Binding the AtuA-like ferredoxin-fold domain

An arginine sits beside a histidine on a sheet of our target, a bacterial AtuA-like ferredoxin-fold domain-containing protein. It offers both a positive charge and a long stem to lean against. Facing it is a largely helical minibinder of 94 residues.

The target sequence: MKLWEIAHSRTGDKGNISNVSLIAYDAKDFEMLKEKVTPERVKEHFKGMVHGDVVRYELPNIHALNFVMYAALGGGVTRSLSVDMHGKGLSSYLLDMEI

The starting binder: SASKTLLDIIENDPEVIFEIFRTIYGYIEDLADREDNLEETIKTLRNIIDYLEQFREKAENDEKKRAFVEEIDEIIEEFRRLLEKVEERRRRRQ

A model of the two together, with the target as the first chain:
Amino acid sequence: MKLWEIAHSRTGDKGNISNVSLIAYDAKDFEMLKEKVTPERVKEHFKGMVHGDVVRYELPNIHALNFVMYAALGGGVTRSLSVDMHGKGLSSYLLDMEI
Amino acid sequence: SASKTLLDIIENDPEVIFEIFRTIYGYIEDLADREDNLEETIKTLRNIIDYLEQFREKAENDEKKRAFVEEIDEIIEEFRRLLEKVEERRRRRQ
């Protein structure tokens, strides 16, 4: 199943750091998000775009995860093309993950 | 637990936590603009503010983190203002 079936996502950016929230529509799905959407899976999912660490924060009061990604928007490479998936594109890209 | 993890990280990357809450603020603002369930949005806002107050209390009591209390207070005030706006909107729908 795709993440967009059970969760919302929104991206924020500042400098070379991006953060992407993943918020379950329903509280009952939060434990599955925690189990399935690990920092390691997220880093692999964004391979080629994220070269630094991915840190996951949990906000259980709102059934949300937030992934802070260092060097997401071209910390390096890129050919700028990947930077165009910035900001507003990162949440859509995350929601396309199969779990 | 998630709360403990977030508090443990403030020592290393406190400004990152502020950016997380700015992203959450935008999410809640979108909910308030698009959703008809203002009661759920109000409950979520109150939970966020309560969480931030607990976070502020811990930061205030730690010499290394006390410098960030002013920024935490600014974020709390932004969420309180959003809560007031949503409560007013609920009142107008009655």

All structures and outcomes here are computed, and none is measured in an assay. Each mutant makes substitutions in the best binder so far, which we call the template.

We begin with asparagine in place of the binder's Tyr51, which only grazes the target's Asn61 from helix 3. The mutant is predicted to bind worse. Asparagine grazes the same residue, so the contacts offer little explanation.

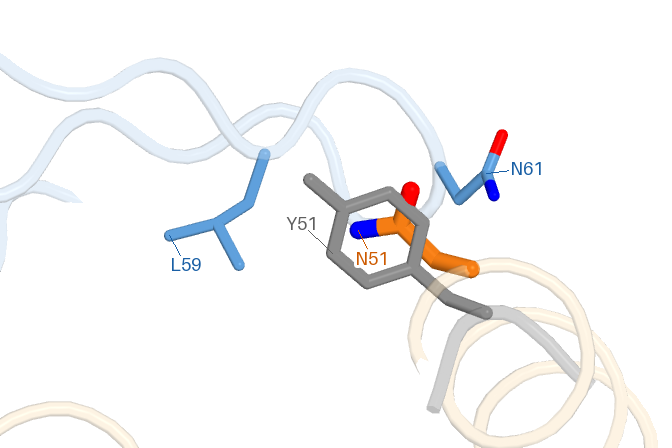
Asparagine in place of Tyr51 near the target's Leu59 and Asn61, with the old side chain gray, the new one orange and target residues blue. The close-ups each come from a single predicted structure, whose polar contacts are dashed; the description keeps to bonds found in a majority of the models.

Now take asparagine in place of Ile20, which packs from helix 2 against the target's Tyr57, Asn66 and Val68. This is a far poorer predicted binder. No reliable pose emerges, perhaps because a polar amide suits this largely hydrophobic patch badly.

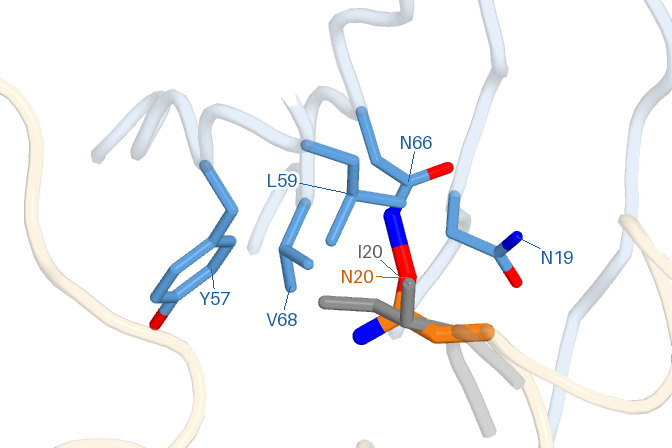
Asparagine in place of Ile20, with the target's Tyr57, Asn66 and Val68.

Further along helix 2, we try glutamate in place of Asp30, which forms a salt bridge with the target's Arg10. The mutant is predicted to bind better and becomes the template. Glutamate keeps the bridge and adds a hydrogen bond to the target's His8, probably thanks to its extra methylene.

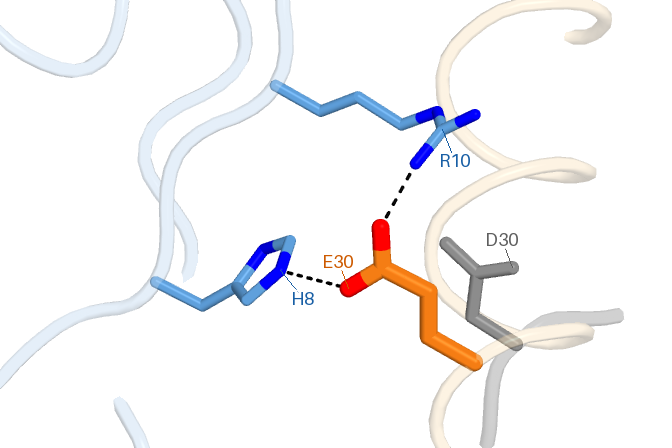
Glutamate in place of Asp30, with the target's His8 and Arg10.

Next is isoleucine in place of Ser1, a terminal residue that brushes the target's Glu40. Predicted binding is essentially unchanged, so serine stays. Isoleucine finds no lasting partner.

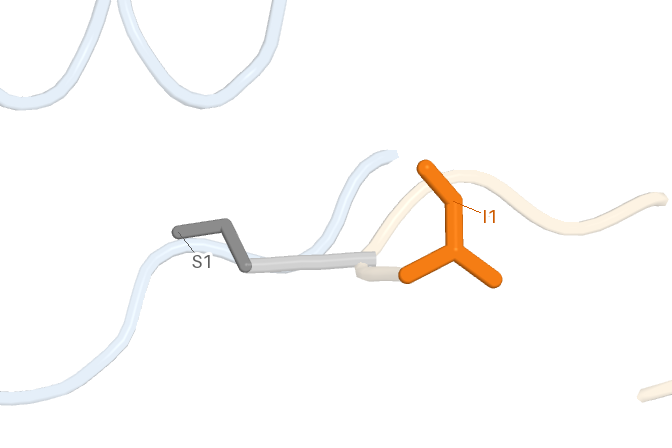
Isoleucine in place of Ser1, with the old binder laid onto the new pose and no target residue close enough to draw.

Consider phenylalanine in place of Tyr51. In the current template, tyrosine packs against the target's Leu59 and Asn61 and hydrogen-bonds to the Asn61 backbone. The substitution is computed to be unfavorable. Phenylalanine hardly reaches Asn61, suggesting that the missing hydroxyl helps seat the ring.

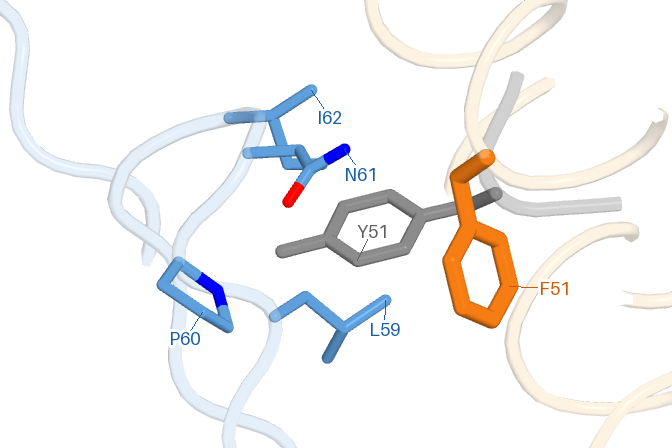
Phenylalanine in place of Tyr51, with the target's Leu59 and Asn61.

Also on helix 3, we put leucine in place of Thr44, which rests on the target's Ile62. The result is a better predicted binder, and we carry it forward. Leucine keeps that partner and plausibly gives it a better hydrophobic match. Elsewhere, the binder's Asp13 regains a hydrogen bond to the target's Tyr70.

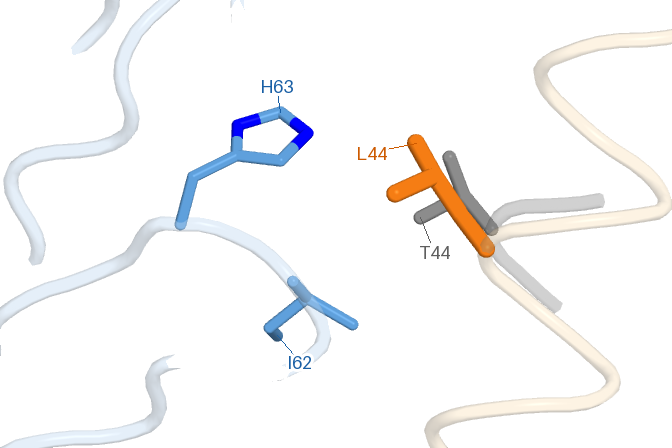
Leucine in place of Thr44, with the target's Ile62 and His63.

What about serine in place of Glu19, which lies against the target's Lys14? This mutant is predicted to bind worse. Serine hydrogen-bonds to the target's Asn19 and Asp13 backbone, but gives up the lysine, and the binder's N-terminus loses contacts with the target's Arg56. A long acidic side chain may simply suit lysine better.

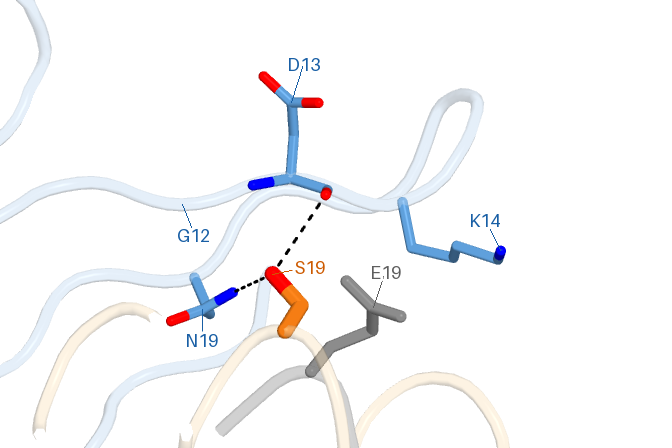
Serine in place of Glu19, with the target's Asp13, Lys14 and Asn19.

On the binder's short strand comes histidine in place of Ser3, which hydrogen-bonds to the target's Arg56 and Glu58. Predicted binding holds about level, and the template stands. Histidine keeps only the bond to Arg56, so the serine's bond to Glu58 seems dispensable.

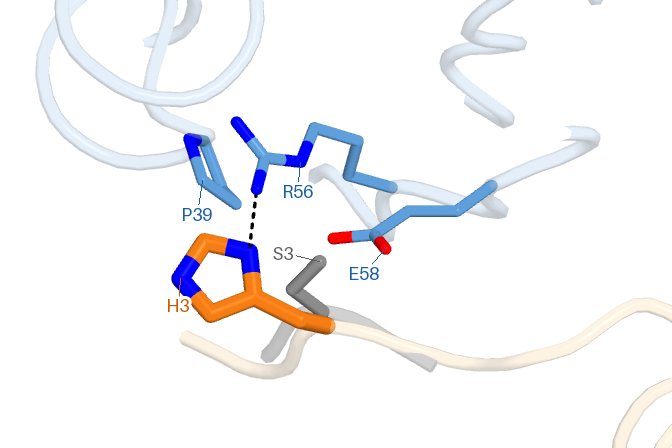
Histidine in place of Ser3, with the target's Arg56 and Glu58.

In helix 1, we try isoleucine in place of Leu6, which packs on the target's Leu59 and makes a backbone hydrogen bond with its Glu58. The substitution is computed to be favorable and joins the template. Isoleucine preserves both interactions and also meets the target's Tyr57, so branching nearer the backbone apparently fits this strand well.

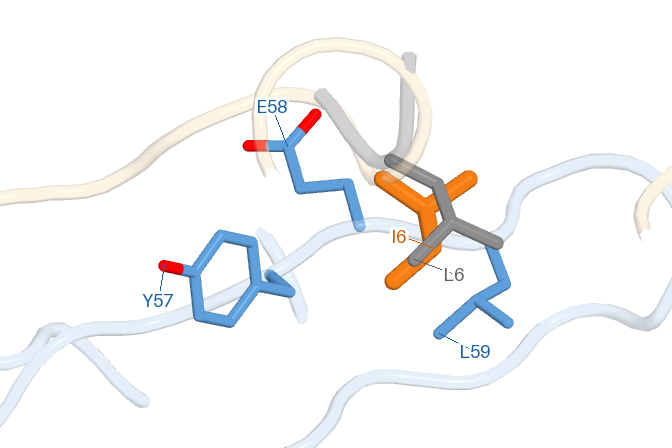
Isoleucine in place of Leu6, with the target's Tyr57, Glu58 and Leu59.

The next mutant combines valine in place of Ile20, isoleucine in place of Tyr27, alanine in place of Glu40 and tryptophan in place of Tyr51. The old residues touch, respectively, the target's Asn66 and Val68, His8 and Ile23, His63 (faintly), and Leu59 and Asn61. Predicted binding is much worse. Valine trades Val68 for the target's Asn19, isoleucine spreads across the sheet, and alanine has no stable contact. Tryptophan still packs but lacks tyrosine's hydrogen bond, a possible cause that we cannot isolate.

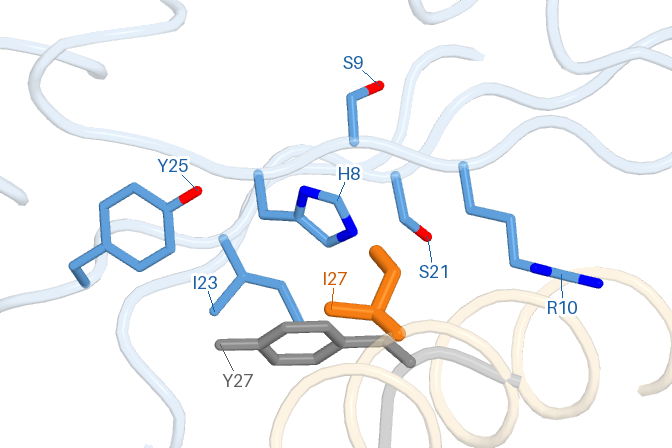
Isoleucine in place of Tyr27, with the target's His8, Arg10, Ser21 and Ile23.

Another combination has tryptophan in place of Ile6, threonine in place of Val16, serine in place of Thr23 and histidine in place of Asn47. In that order, the originals contact the target's Tyr57 to Leu59, Val68, Arg10 and Asn19, and Asn61. This is a much poorer predicted binder. Threonine adds contact with the target's Ile17, but positions 6, 23 and 47 lose their hydrogen bonds to the target's Glu58, Asn19 and Asn61. Those losses may share the blame.

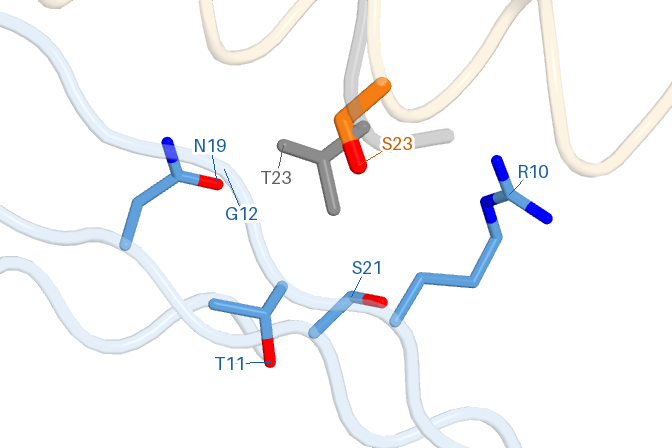
Serine in place of Thr23, with the target's Arg10, Thr11 and Asn19.

Now we put alanine alone in place of Tyr27, whose ring lies on the target's His8 and Ile23. Predicted binding is about the same, and we keep the template. Alanine touches the target's Arg10, while the binder's Thr23 gains packing on the target's Thr11, Gly12 and Asn19, perhaps offsetting the lost ring.

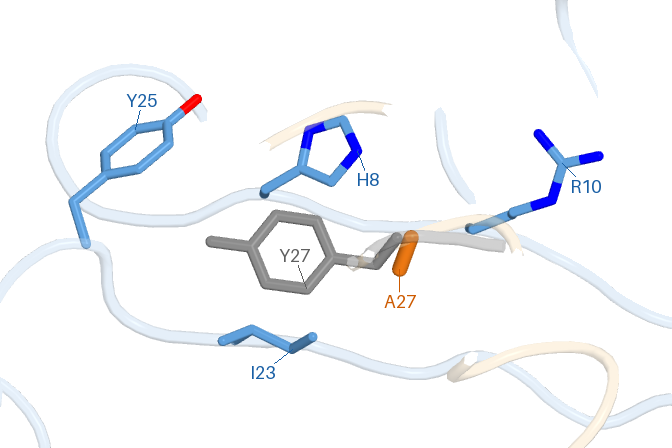
Alanine in place of Tyr27, with the target's His8, Arg10 and Ile23.

Staying on helix 2, take tryptophan in place of Val16, serine in place of Ile20, glutamine in place of Gly26 and leucine in place of Tyr27. Valine and isoleucine cover the target's Val68, isoleucine also meets its Asn66, glycine skims its Arg10, and tyrosine lies on its His8 and Ile23. The set is computed to be strongly unfavorable. Leucine packs broadly and glutamine adds little. Tryptophan lies toward the target's Lys14, and serine hydrogen-bonds to Asn66. Neither covers Val68, a plausible but unseparated cost.

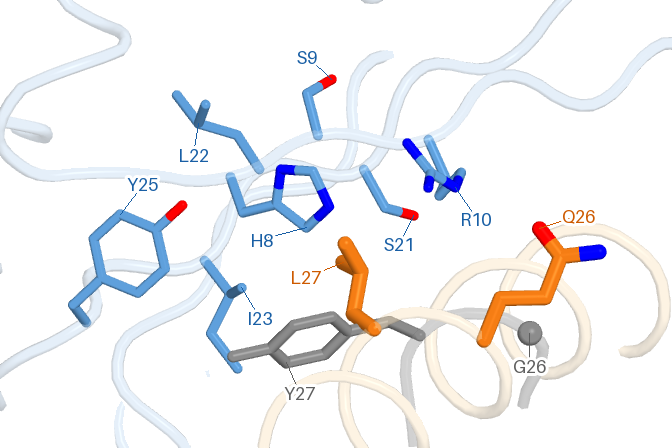
Leucine in place of Tyr27 and glutamine in place of Gly26, with the target's His8, Arg10 and Ile23.

Then come arginine in place of Ser3, lysine in place of Asp13, leucine in place of Tyr27 and phenylalanine in place of Tyr51. The originals engage the target's Arg56 and Glu58, Tyr70, His8 and Ile23, and Leu59 and Asn61, respectively. The mutant is predicted to bind worse. Arginine bridges to Glu58 but approaches the target's like-charged Lys34. Leucine again packs broadly, while lysine and phenylalanine lose their predecessors' hydrogen bonds, and the binder's strand loses backbone pairing. Any of these liabilities could contribute.

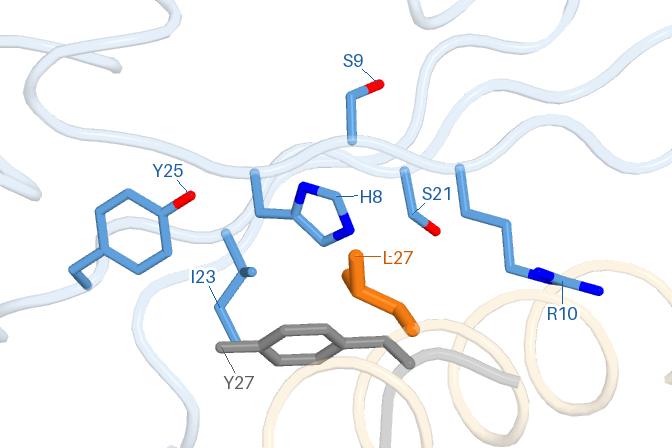
Leucine in place of Tyr27, with the target's His8, Ser9, Arg10 and Ile23.

We return to asparagine in place of Tyr51, now that the tyrosine packs on the target's Leu59 and bonds to its Asn61 backbone. This time the mutant is a far poorer predicted binder. Asparagine seems too short for either job, and the binder's Ile6 also loses its hold on the target's Tyr57 and Glu58.

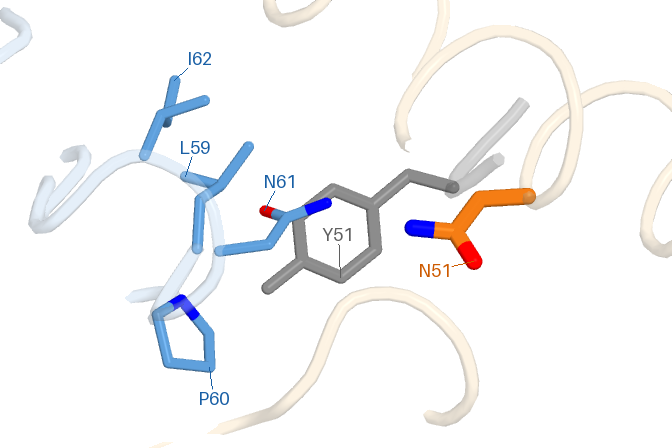
Asparagine in place of Tyr51, with the target's Leu59 to Ile62.

Phenylalanine in place of Tyr51 revisits those same contacts on this template. It is computed to be strongly unfavorable. The ring only skims the target's Asn61, again pointing to the hydroxyl as an anchor.

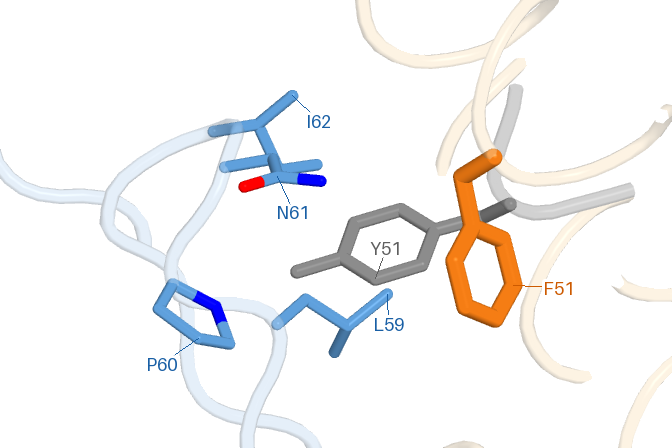
Phenylalanine in place of Tyr51, with the target's Leu59 to Ile62.

And leucine in place of Tyr51, facing the same target residues, Leu59 and Asn61? It is predicted to bind worse. Leucine makes only glancing contact with both, so hydrophobicity alone appears insufficient.

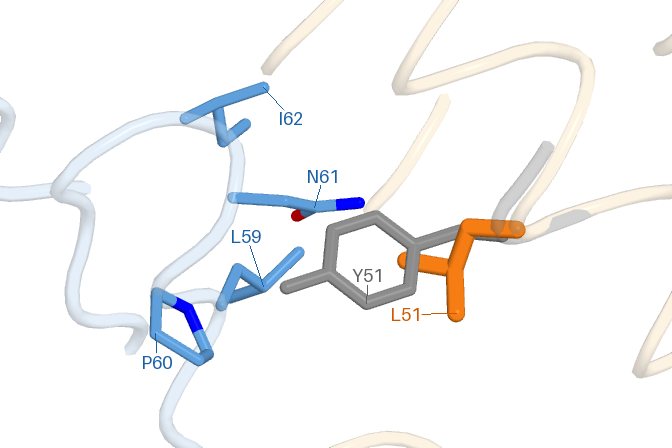
Leucine in place of Tyr51, with the target's Leu59 and Asn61.

Now we combine leucine in place of Ile9, valine in place of Ile20, alanine in place of Tyr27 and serine in place of Ile48. These positions pack, respectively, on the target's Tyr57, Asn66 and Val68, His8 and Ile23, and Ile62. The mutant is a better predicted binder and becomes the template. Leucine keeps Tyr57, valine meets the target's Asn19 and Asn66, alanine meets its Arg10, and serine nearly leaves Ile62. The binder's Thr23 packs more widely, and its Asn12 bonds to Tyr57. Smaller side chains may let helix 2 settle closer, though no single substitution can take the credit.

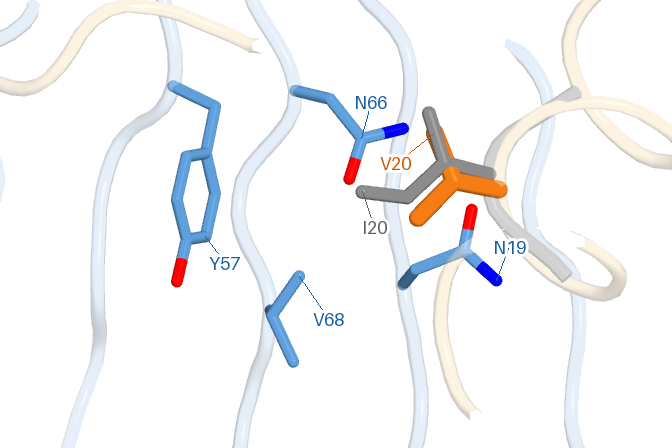
Valine in place of Ile20, with the target's Asn19, Tyr57, Asn66 and Val68.

From there we try methionine in place of Lys4, isoleucine in place of Glu19, tyrosine in place of Leu31 and glutamate in place of Tyr51. Lys4 lies along the target's Val55, Tyr57 and Glu58, and Glu19 bridges to its Lys14. Leu31 covers its His8, Ile23 and Tyr25, and Tyr51 holds its Leu59 and Asn61. The combination is predicted to bind far worse. Methionine preserves the strand contacts, but isoleucine forfeits the salt bridge and tyrosine loses Ile23. Glutamate bonds to Asn61 without the packing, and the binder's Glu30 loses its bond to His8. The cost cannot be assigned to any one substitution.

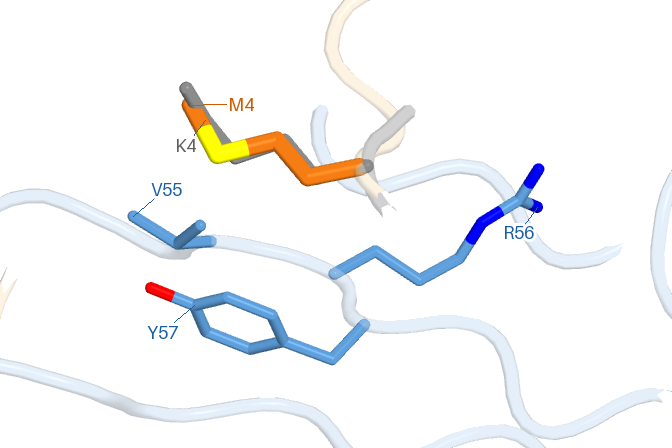
Methionine in place of Lys4, with the target's Val55, Arg56 and Tyr57.

The best design therefore carries Ile6, Leu9, Val20, Ala27, Glu30, Leu44 and Ser48. It is a far better predicted binder than the start, with a confidently modelled interface.

Its sequence: SASKTILDLIENDPEVIFEVFRTIYGAIEELADREDNLEETIKLLRNSIDYLEQFREKAENDEKKRAFVEEIDEIIEEFRRLLEKVEERRRRRQ

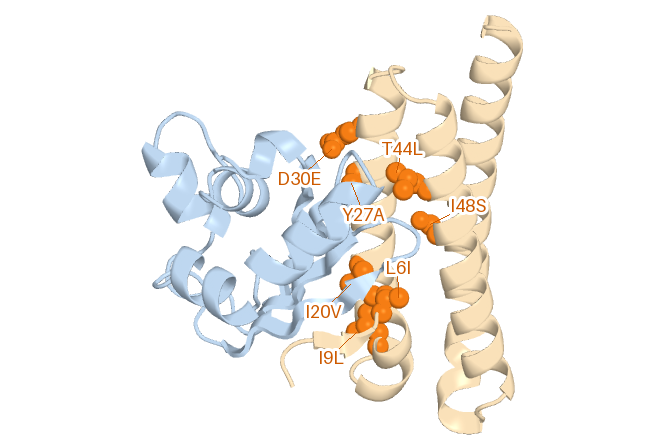
The final complex, with the target pale blue, the binder pale orange and side chains that differ from the start as orange spheres.

So what does this target want? Along its Tyr57 to Leu59 strand, the predictions favor backbone pairing from binder positions 4 and 6, with isoleucine at 6. At its Asn61 and Ile62 loop, they favor leucine at binder position 44 and tyrosine at 51, which supplies both packing and a hydrogen bond.

Across the sheet, they favor compact hydrophobic residues at binder positions 16 and 20, with Thr23 bonding to the target's Asn19. Glutamates at binder positions 19 and 30 suit the target's Lys14 and Arg10, and the one at 30 also reaches its His8. Binder position 27 needs no large ring, and positions 1 and 3 tolerate some change. The predictions argue against a polar residue at binder position 20, trading Glu19 for serine, and every replacement tried for Tyr51.